# Design review: a nanobody against a DUF3630 domain-containing protein

The target was a DUF3630 domain-containing protein from Aeromonadales.

Target sequence: MTMTPLKSQPPLTLDRFPDWANELAQALELTVLEREQGADYHQWLVDFEGSRLLLCFQHYADCAWLQPMSGQDEDVAAWLTAQWNRR

Starting nanobody (VHH), numbered sequentially along the chain: EVQLVESGGGVVQPGGSLRLSCAASGFTVSSYGMAWYRQAAGIERELIASITIKGAGLYVDSVKGRFTISRDNSENTMYLQMNSLRAEDTGLYYCARLDSETYSWAYWGQGTLVTVSS

Modelled complex:
């Protein structure tokens, strides 16, 4: 994983992710478009002012991150991550 | 070699304006996300504005409406126009470039000092 992790306190789990992710989406003013969950991951499609990103959690990585849908949205992902992590 | 050189800082009165410049070398400013950070004494650097590859400006609430980030690709330079300056804007201002391999702000200039005082 090459993206900076999103901070969580206490540490994230698969079961805690949805409530945590809703709080994150509210704080960053993201619109949640779709939610996908597997046995050991979450992937939520979100929108920030027209930029589409995936809010991801992977159990084995024990972290969450914002994955841009396009290489040209990497800076948006970095901006949002910095805003969240400074909280 | 990637280099960023900030300039344009100085002493201004509250309500005044300054334009900061970030001259880039070793890369093209339009090819990367770029940002301005500021650091007040005794505090960690604060991300305050970013210009995306697509040219959109992003701002924290404390500067939104007062600061404008821009770039001039022919001069390979990023700018921060700061209007309606306040005492709390005092600090060392750094420009930064996104590292596309780590997706983090990894390249920095030396900073330029802005002092807002009467």
């Amino acid at each position: 994983m090459t993206m900076t992790p999103l901070k969580s306190q206490p540490p994230l789990t698969l079961d805690r992710f949805p409530d945590w992710a809703n709080e994150l989406a509210q704080a960053l003013e993201l619109t949640v478009l779709e939610r996908e969950q597997g046995a050991d991951y979450h992937q939520w499609l979100v929108d920030f002012e027209g930029s589409r990103l995936l809010l991801c959690f992977q159990h084995y990585a024990d972290c969450a991150w914002l994955q841009p849908m396009s290489g040209q949205d990497e800076d948006v992902a970095a901006w949002l991550t910095a805003q969240w992590n400074r909280r | 070699e990637v280099q960023l050189v900030e300039s344009g800082g100085g002493v201004v009165q509250p309500g005044g304006s300054l334009r900061l410049s970030c001259a880039a070398s070793g890369f093209t400013v339009s090819s990367y996300g770029m940002a301005w950070y500021r650091q007040a004494a005794g505090i960690e650097r604060e991300l305050i504005a970013s210009i995306t590859i697509k040219g959109a400006g992003l701002y924290v609430d404390s500067v939104k409406g007062r600061f404008t980030i821009s770039r001039d690709n022919s001069e390979n330079t990023m700018y921060l126009q700061m209007n309606s300056l306040r005492a709390e804007d005092t600090g060392l201002y750094y420009c930064a470039r996104l590292d596309s391999e780590t997706y983090s702000w990894a390249y920095w200039g030396q900073g330029t000092l802005v002092t807002v005082s009467s």

All structures and binding effects described here were predicted by computation, and none was measured in a laboratory.

## Y59S

Here is what Y59S did to this binder: it lowered predicted affinity. Tyr59, in CDR2, only grazed the target's Trp79, yet the serine variant could not be placed reliably on the target. So faint a contact did not explain the loss, and the tyrosine may instead have supported the nanobody's own structure. The starting design remained the reference, meaning the best design so far.

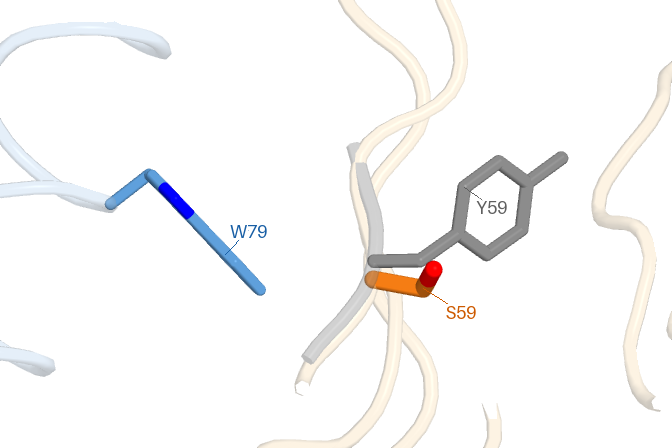
Y59S beside the target's Trp79, with the old side chain in gray, the new one in orange and the target in blue. The close-ups each come from a single predicted structure, whose polar contacts are dashed; only those that persist from model to model count as bonds in the text.

## L98N

The change was L98N, and the computed verdict was strongly destabilizing for binding. Leu98, in CDR3, rested against Glu74 and Asp75 in a helical stretch of the target, whereas asparagine gave no dependable binding arrangement. Even acidic residues offer carbon atoms to pack against, and a polar amide was probably a poor substitute for leucine on that surface.

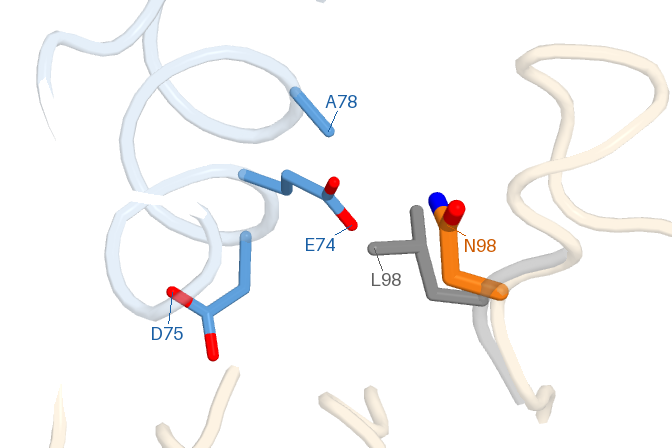
L98N, laid onto the reference pose, with the target's Glu74, Asp75 and Ala78.

## L98Y

Against the reference, the L98Y variant was predicted to bind far more weakly. Leucine's packing against the target's Glu74 and Asp75 gave way to a complex too uncertain to interpret. Tyrosine has plenty of nonpolar surface, but its long, rigid ring may not have fitted the available space. Leu98 stayed.

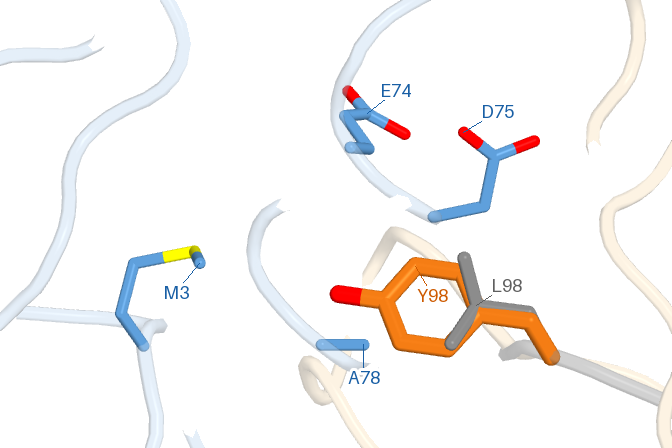
L98Y, superimposed on the reference pose, with the target's Met3, Glu74, Asp75 and Ala78.

## W105Y

The W105Y replacement raised this binder's predicted affinity. Trp105, in CDR3, had only brushed the target's Ala78, and Tyr105 made no consistent contact with the target, so no new interaction accounted for the gain. One possibility was that a smaller aromatic ring let the loop settle more comfortably. This variant became the reference.

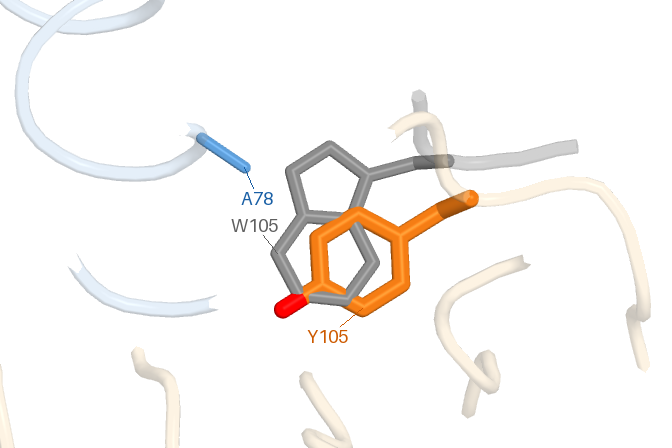
W105Y next to the target's Ala78.

## T52A

For T52A, the predicted verdict was a large destabilization of binding. Thr52, in CDR2, lay against the target's Asp75, and the alanine variant had no well-defined position on the target. Alanine lacks both the hydroxyl and the branching methyl of threonine. Since the original contact was a packing one, the loss of a close fit was a plausible cause. Thr52 was retained.

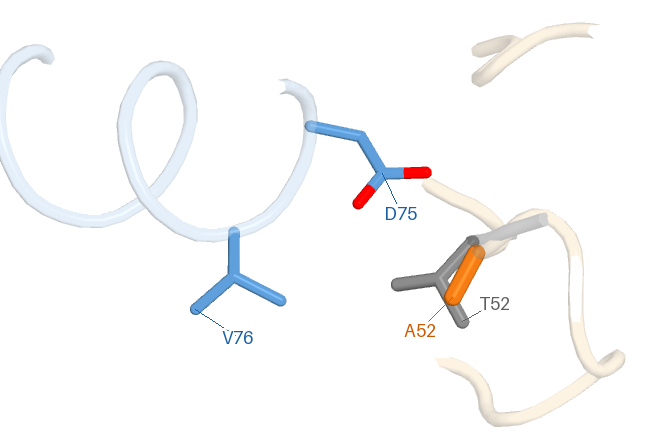
T52A, laid onto the reference pose, with the target's Asp75 and Val76.

## L98G

Compared with the reference, the L98G variant bound far more weakly in the prediction. Glycine removed the side chain that had met the target's Glu74 and Asp75, and no trustworthy complex emerged. It probably left a gap at the interface, and its flexible backbone may also have loosened CDR3. The variant was dropped.

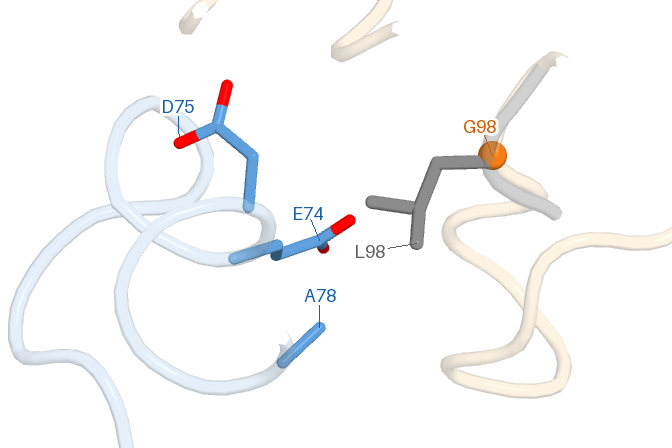
L98G, overlaid on the reference pose, with the target's Glu74, Asp75 and Ala78.

## L58Y

L58Y left the binder's predicted affinity about unchanged. Leu58, in CDR2, sat against two aromatic target residues, Phe48 in a strand and Trp79 in the helix, and Tyr58 kept both partners. Nearby, the binder's framework residue Val60 lost its contact with Trp79. The patch seemed able to accept a ring without any net benefit, and the reference kept leucine.

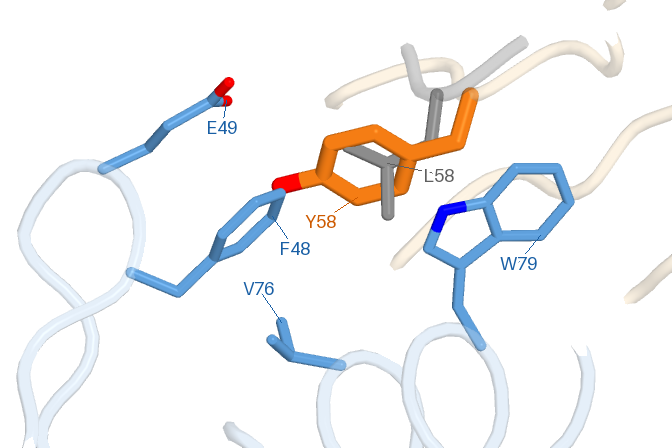
L58Y among the target's Phe48, Glu49, Val76 and Trp79.

## S50W

The change here was S50W, and it was computed to be severely destabilizing for binding. The small CDR2 residue Ser50 fitted against the target's Trp79, while the tryptophan variant could not be positioned with any certainty. Aromatic rings can stack well when they have room. Here a serine already reached the target, so the much larger indole probably crowded the helix. Ser50 stayed.

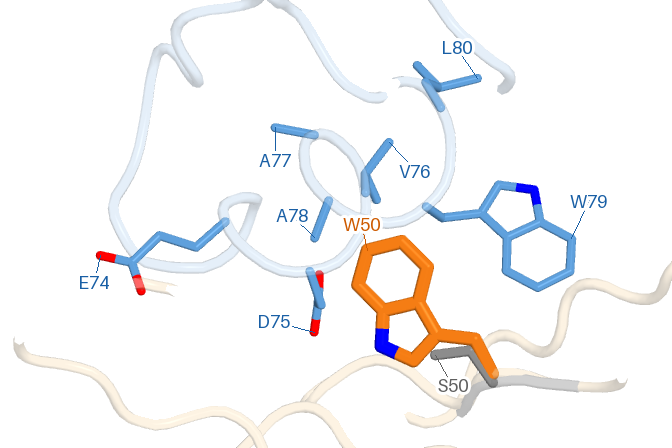
S50W, laid onto the reference pose, with target residues Glu74 through Leu80.

## K54N

Set against the reference, the K54N variant was expected to bind much more weakly. Lys54, in CDR2, formed a salt bridge with the target's Asp73, and with asparagine the binding arrangement became unreliable. A shorter, neutral side chain cannot supply that charge pairing, which likely helped to locate CDR2 at the acidic end of the helix. Lysine was kept.

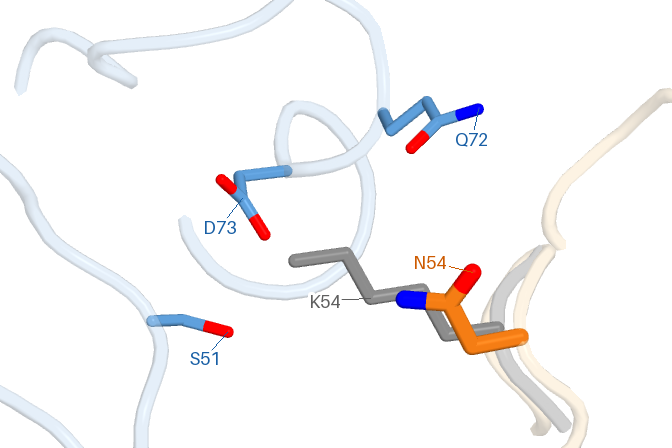
K54N, superimposed on the reference pose, with the target's Ser51, Gln72 and Asp73.

## L98M

Here is what L98M did: it sharply lowered predicted affinity. Where leucine had leaned on the target's Glu74 and Asp75, methionine produced no convincing complex. The two side chains are both nonpolar and similar in volume, but methionine is longer, unbranched and more flexible. This suggested that shape mattered as well as hydrophobicity. The reference did not change.

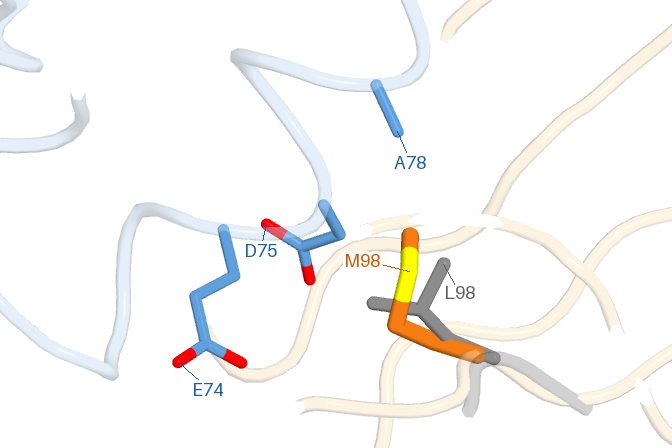
L98M near the target's Glu74, Asp75 and Ala78.

## L98V

For L98V, the computed verdict was stabilizing for binding. Val98 preserved the packing against the target's Glu74 and Asp75, and new contacts appeared elsewhere in CDR3. The binder's Ser100 gained a hydrogen bond to Glu74, and its Tyr105 came to rest on the target's Ala78 and Trp79.

Valine is branched and nonpolar like leucine, but one carbon shorter. It may have let the loop draw closer to the helix while still filling the space, a reading consistent with the losses for asparagine, tyrosine, glycine and methionine. The reference now carried L98V and W105Y.

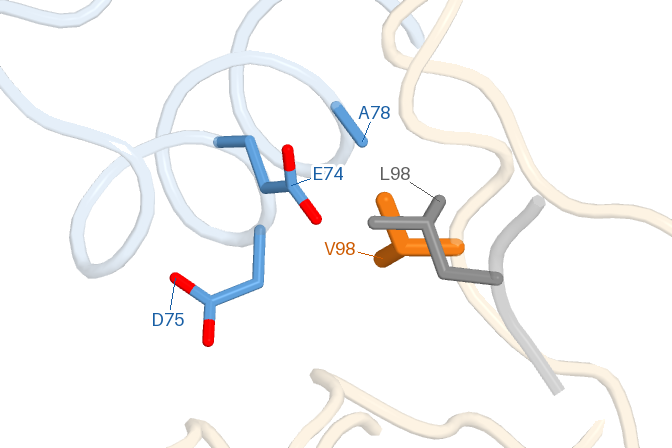
L98V near the target's Glu74, Asp75 and Ala78.

## S100F

Relative to that reference, the S100F variant was predicted to bind more weakly. Ser100's hydrogen bond to the target's Glu74 was exchanged for packing by the phenyl ring. The binder's Val98 lost contact with Glu74 and picked up the target's Ala78, while its Ile53 gained packing against the target's Asp75. These additions apparently did not make up for taking a hydroxyl partner away from an acidic residue, and Ser100 stayed.

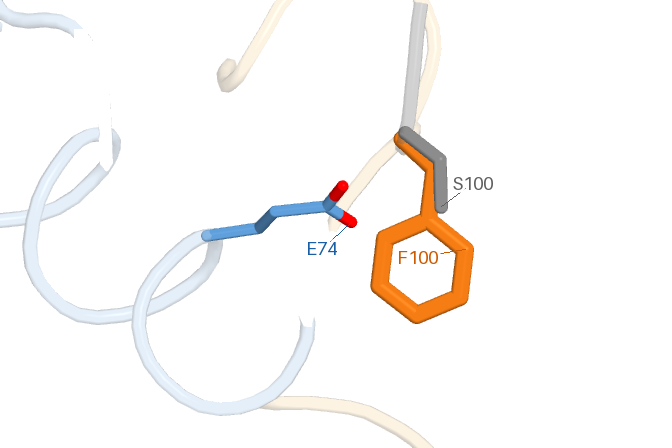
S100F beside the target's Glu74.

## Y105F

Y105F raised the modelled affinity of this binder. Tyr105 had touched the target's Ala78 and Trp79, whereas Phe105 kept only Ala78, and the binder's Val98 lost its contact with the target's Asp75. The contacts therefore did not explain the improvement. A ring less bulky than tryptophan and lacking tyrosine's hydroxyl may simply have suited the nonpolar surface at Ala78. Phe105 was carried forward with Val98.

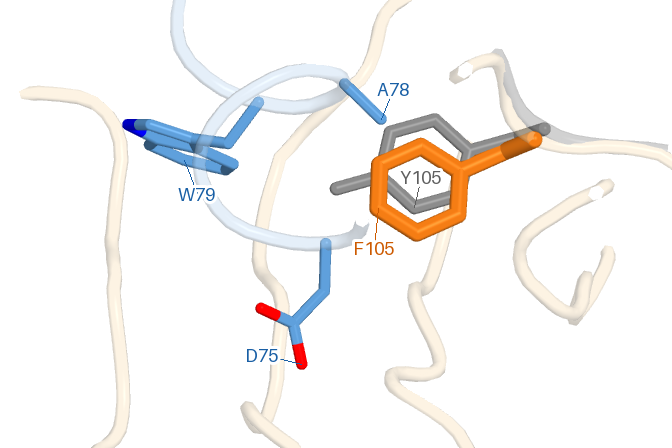
Y105F with the target's Asp75, Ala78 and Trp79.

## T102N

The replacement was T102N, and the prediction marked it as destabilizing for binding. Thr102, in CDR3, was hydrogen-bonded to Thr4 in the target's N-terminal loop, in part through a direct pairing of the two backbones. Asn102 still bonded to Thr4 but lost that pairing, while the binder's Val98 regained the target's Asp75. Threonine branches close to the backbone and favors extended conformations, so it may have kept the chains aligned. It was retained.

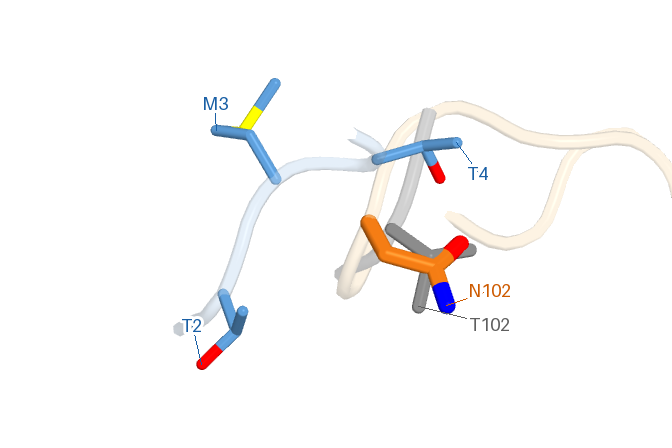
T102N alongside the target's Thr2, Met3 and Thr4.

## Y103F

The Y103F variant and the reference were predicted to bind about equally well. Tyr103, in CDR3, nestled among the target's Met3, Gln67, Pro68 and Glu74 and formed a hydrogen bond to Gln67. Phenylalanine preserved all the packing and gave up only that bond. The hydroxyl thus appeared to add little, perhaps because bonding to the target merely replaced bonding to water. The reference kept Tyr103.

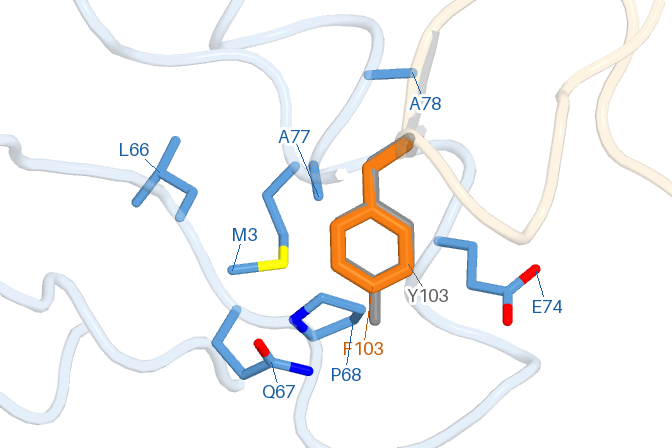
Y103F among target residues including Met3, Gln67, Pro68 and Glu74.

## Y103M

The effect of Y103M was a steep fall in predicted affinity. Met103 still reached the target's Met3, Pro68 and Glu74, but lost both the packing and the hydrogen bond with Gln67. The binder's Val98 again touched the target's Asp75. Since phenylalanine had shed the same bond at no evident cost, the likely cause was removal of the broad, flat ring. The variant was set aside.

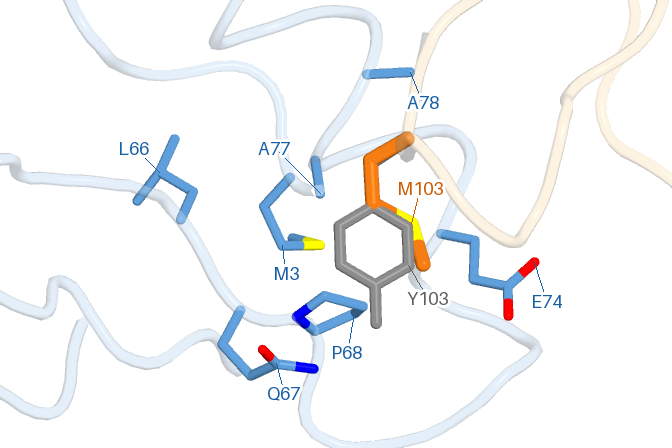
Y103M among target residues including Met3, Gln67, Pro68 and Glu74.

## Y59R

With Y59R, the computed verdict was strongly destabilizing for binding. Arginine, like tyrosine, made only glancing contact with the target's Trp79, and the binder's Val98 gained packing against the target's Asp75. Neither observation accounted for so large a loss. Together with Y59S, the result hinted that Tyr59 acted indirectly, perhaps by bracing its neighbors Leu58 and Val60. Tyrosine stayed.

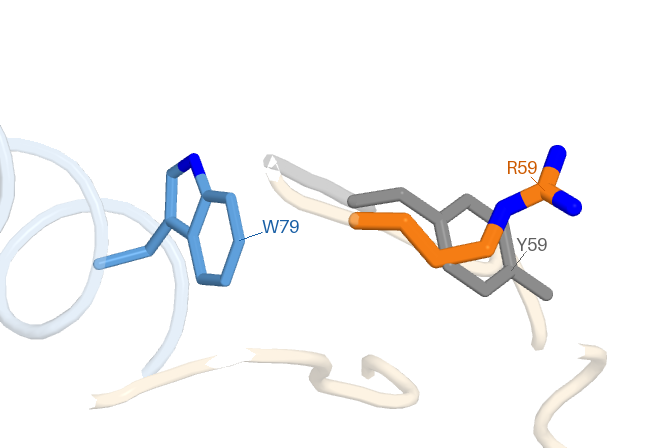
Y59R beside the target's Trp79.

## L58I

Next to the reference, the L58I variant was modelled as binding far more weakly. Leu58 had spanned the target's Phe48 and Trp79, but its isomer yielded no reliable placement. Isoleucine branches at the beta carbon, whereas leucine and the tolerated tyrosine branch one atom farther out. Bulk so near the backbone may have spoiled the fit against the aromatic patch. Leu58 was kept.

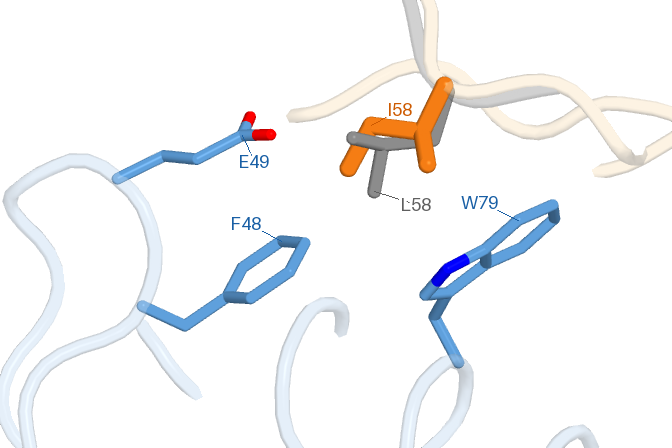
L58I, laid onto the reference pose, with the target's Phe48, Glu49 and Trp79.

## E101W

E101W greatly lowered the binder's predicted affinity. Glu101, in CDR3, made a backbone hydrogen bond to the target's Thr2, and with tryptophan the complex was too uncertain to assign contacts. A backbone bond can in principle survive a change of side chain, so the cause was unclear. The bulky indole may have crowded the target or reshaped the loop. The replacement was not adopted.

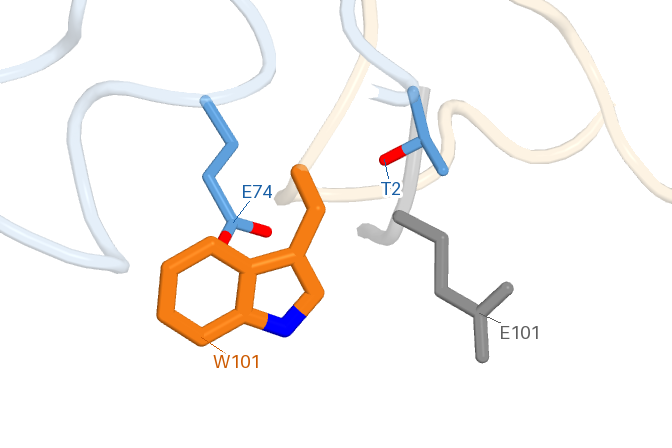
E101W, overlaid on the reference pose, with the target's Thr2 and Glu74.

## The final design: L98V and W105F

The best design was the one produced by Y105F. It differed from the starting nanobody by L98V and W105F, the latter reached by way of tyrosine. It was predicted to bind far better than the start, and its interface was modelled with confidence, although an initial salt bridge between the binder's Glu46 and the target's Arg86 was no longer present.

Final sequence: EVQLVESGGGVVQPGGSLRLSCAASGFTVSSYGMAWYRQAAGIERELIASITIKGAGLYVDSVKGRFTISRDNSENTMYLQMNSLRAEDTGLYYCARVDSETYSFAYWGQGTLVTVSS

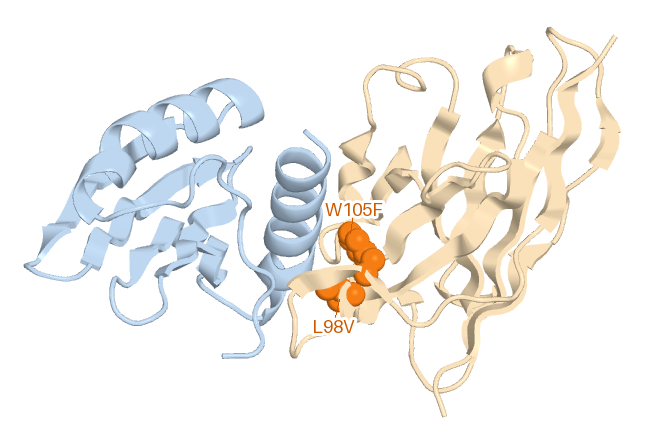
The final complex, with the target in pale blue, the binder in pale orange and the side chains that differ from the start as orange spheres.

## What this target wanted from a binder

Around the target's Phe48 and Trp79, the predictions favored a small residue at binder position 50 and leucine or tyrosine at 58, with Tyr59 left in place. The framework residues Leu47 and Val60 also met Trp79 but were never varied. At the acidic end of the helix, the favored partners were Thr52 for the target's Asp75 and the positively charged Lys54 for its Asp73, alongside a backbone hydrogen bond from the binder's Ile53 to Asp75.

In CDR3, the predictions favored a compact, branched, nonpolar side chain at 98 and a plain phenyl ring at 105. They also favored serine at 100 to bond with the target's Glu74, the original Glu101 and Thr102 along the target's N-terminal loop, and an aromatic ring at 103, with or without its hydroxyl.

The predictions argued against tryptophan at 50 or 101, phenylalanine at 100, trimming Thr52 and neutralizing Lys54. Even conservative-looking replacements such as L58I and L98M carried large computed penalties. Every predicted gain came from making a CDR3 side chain modestly smaller while preserving its branched or aromatic character.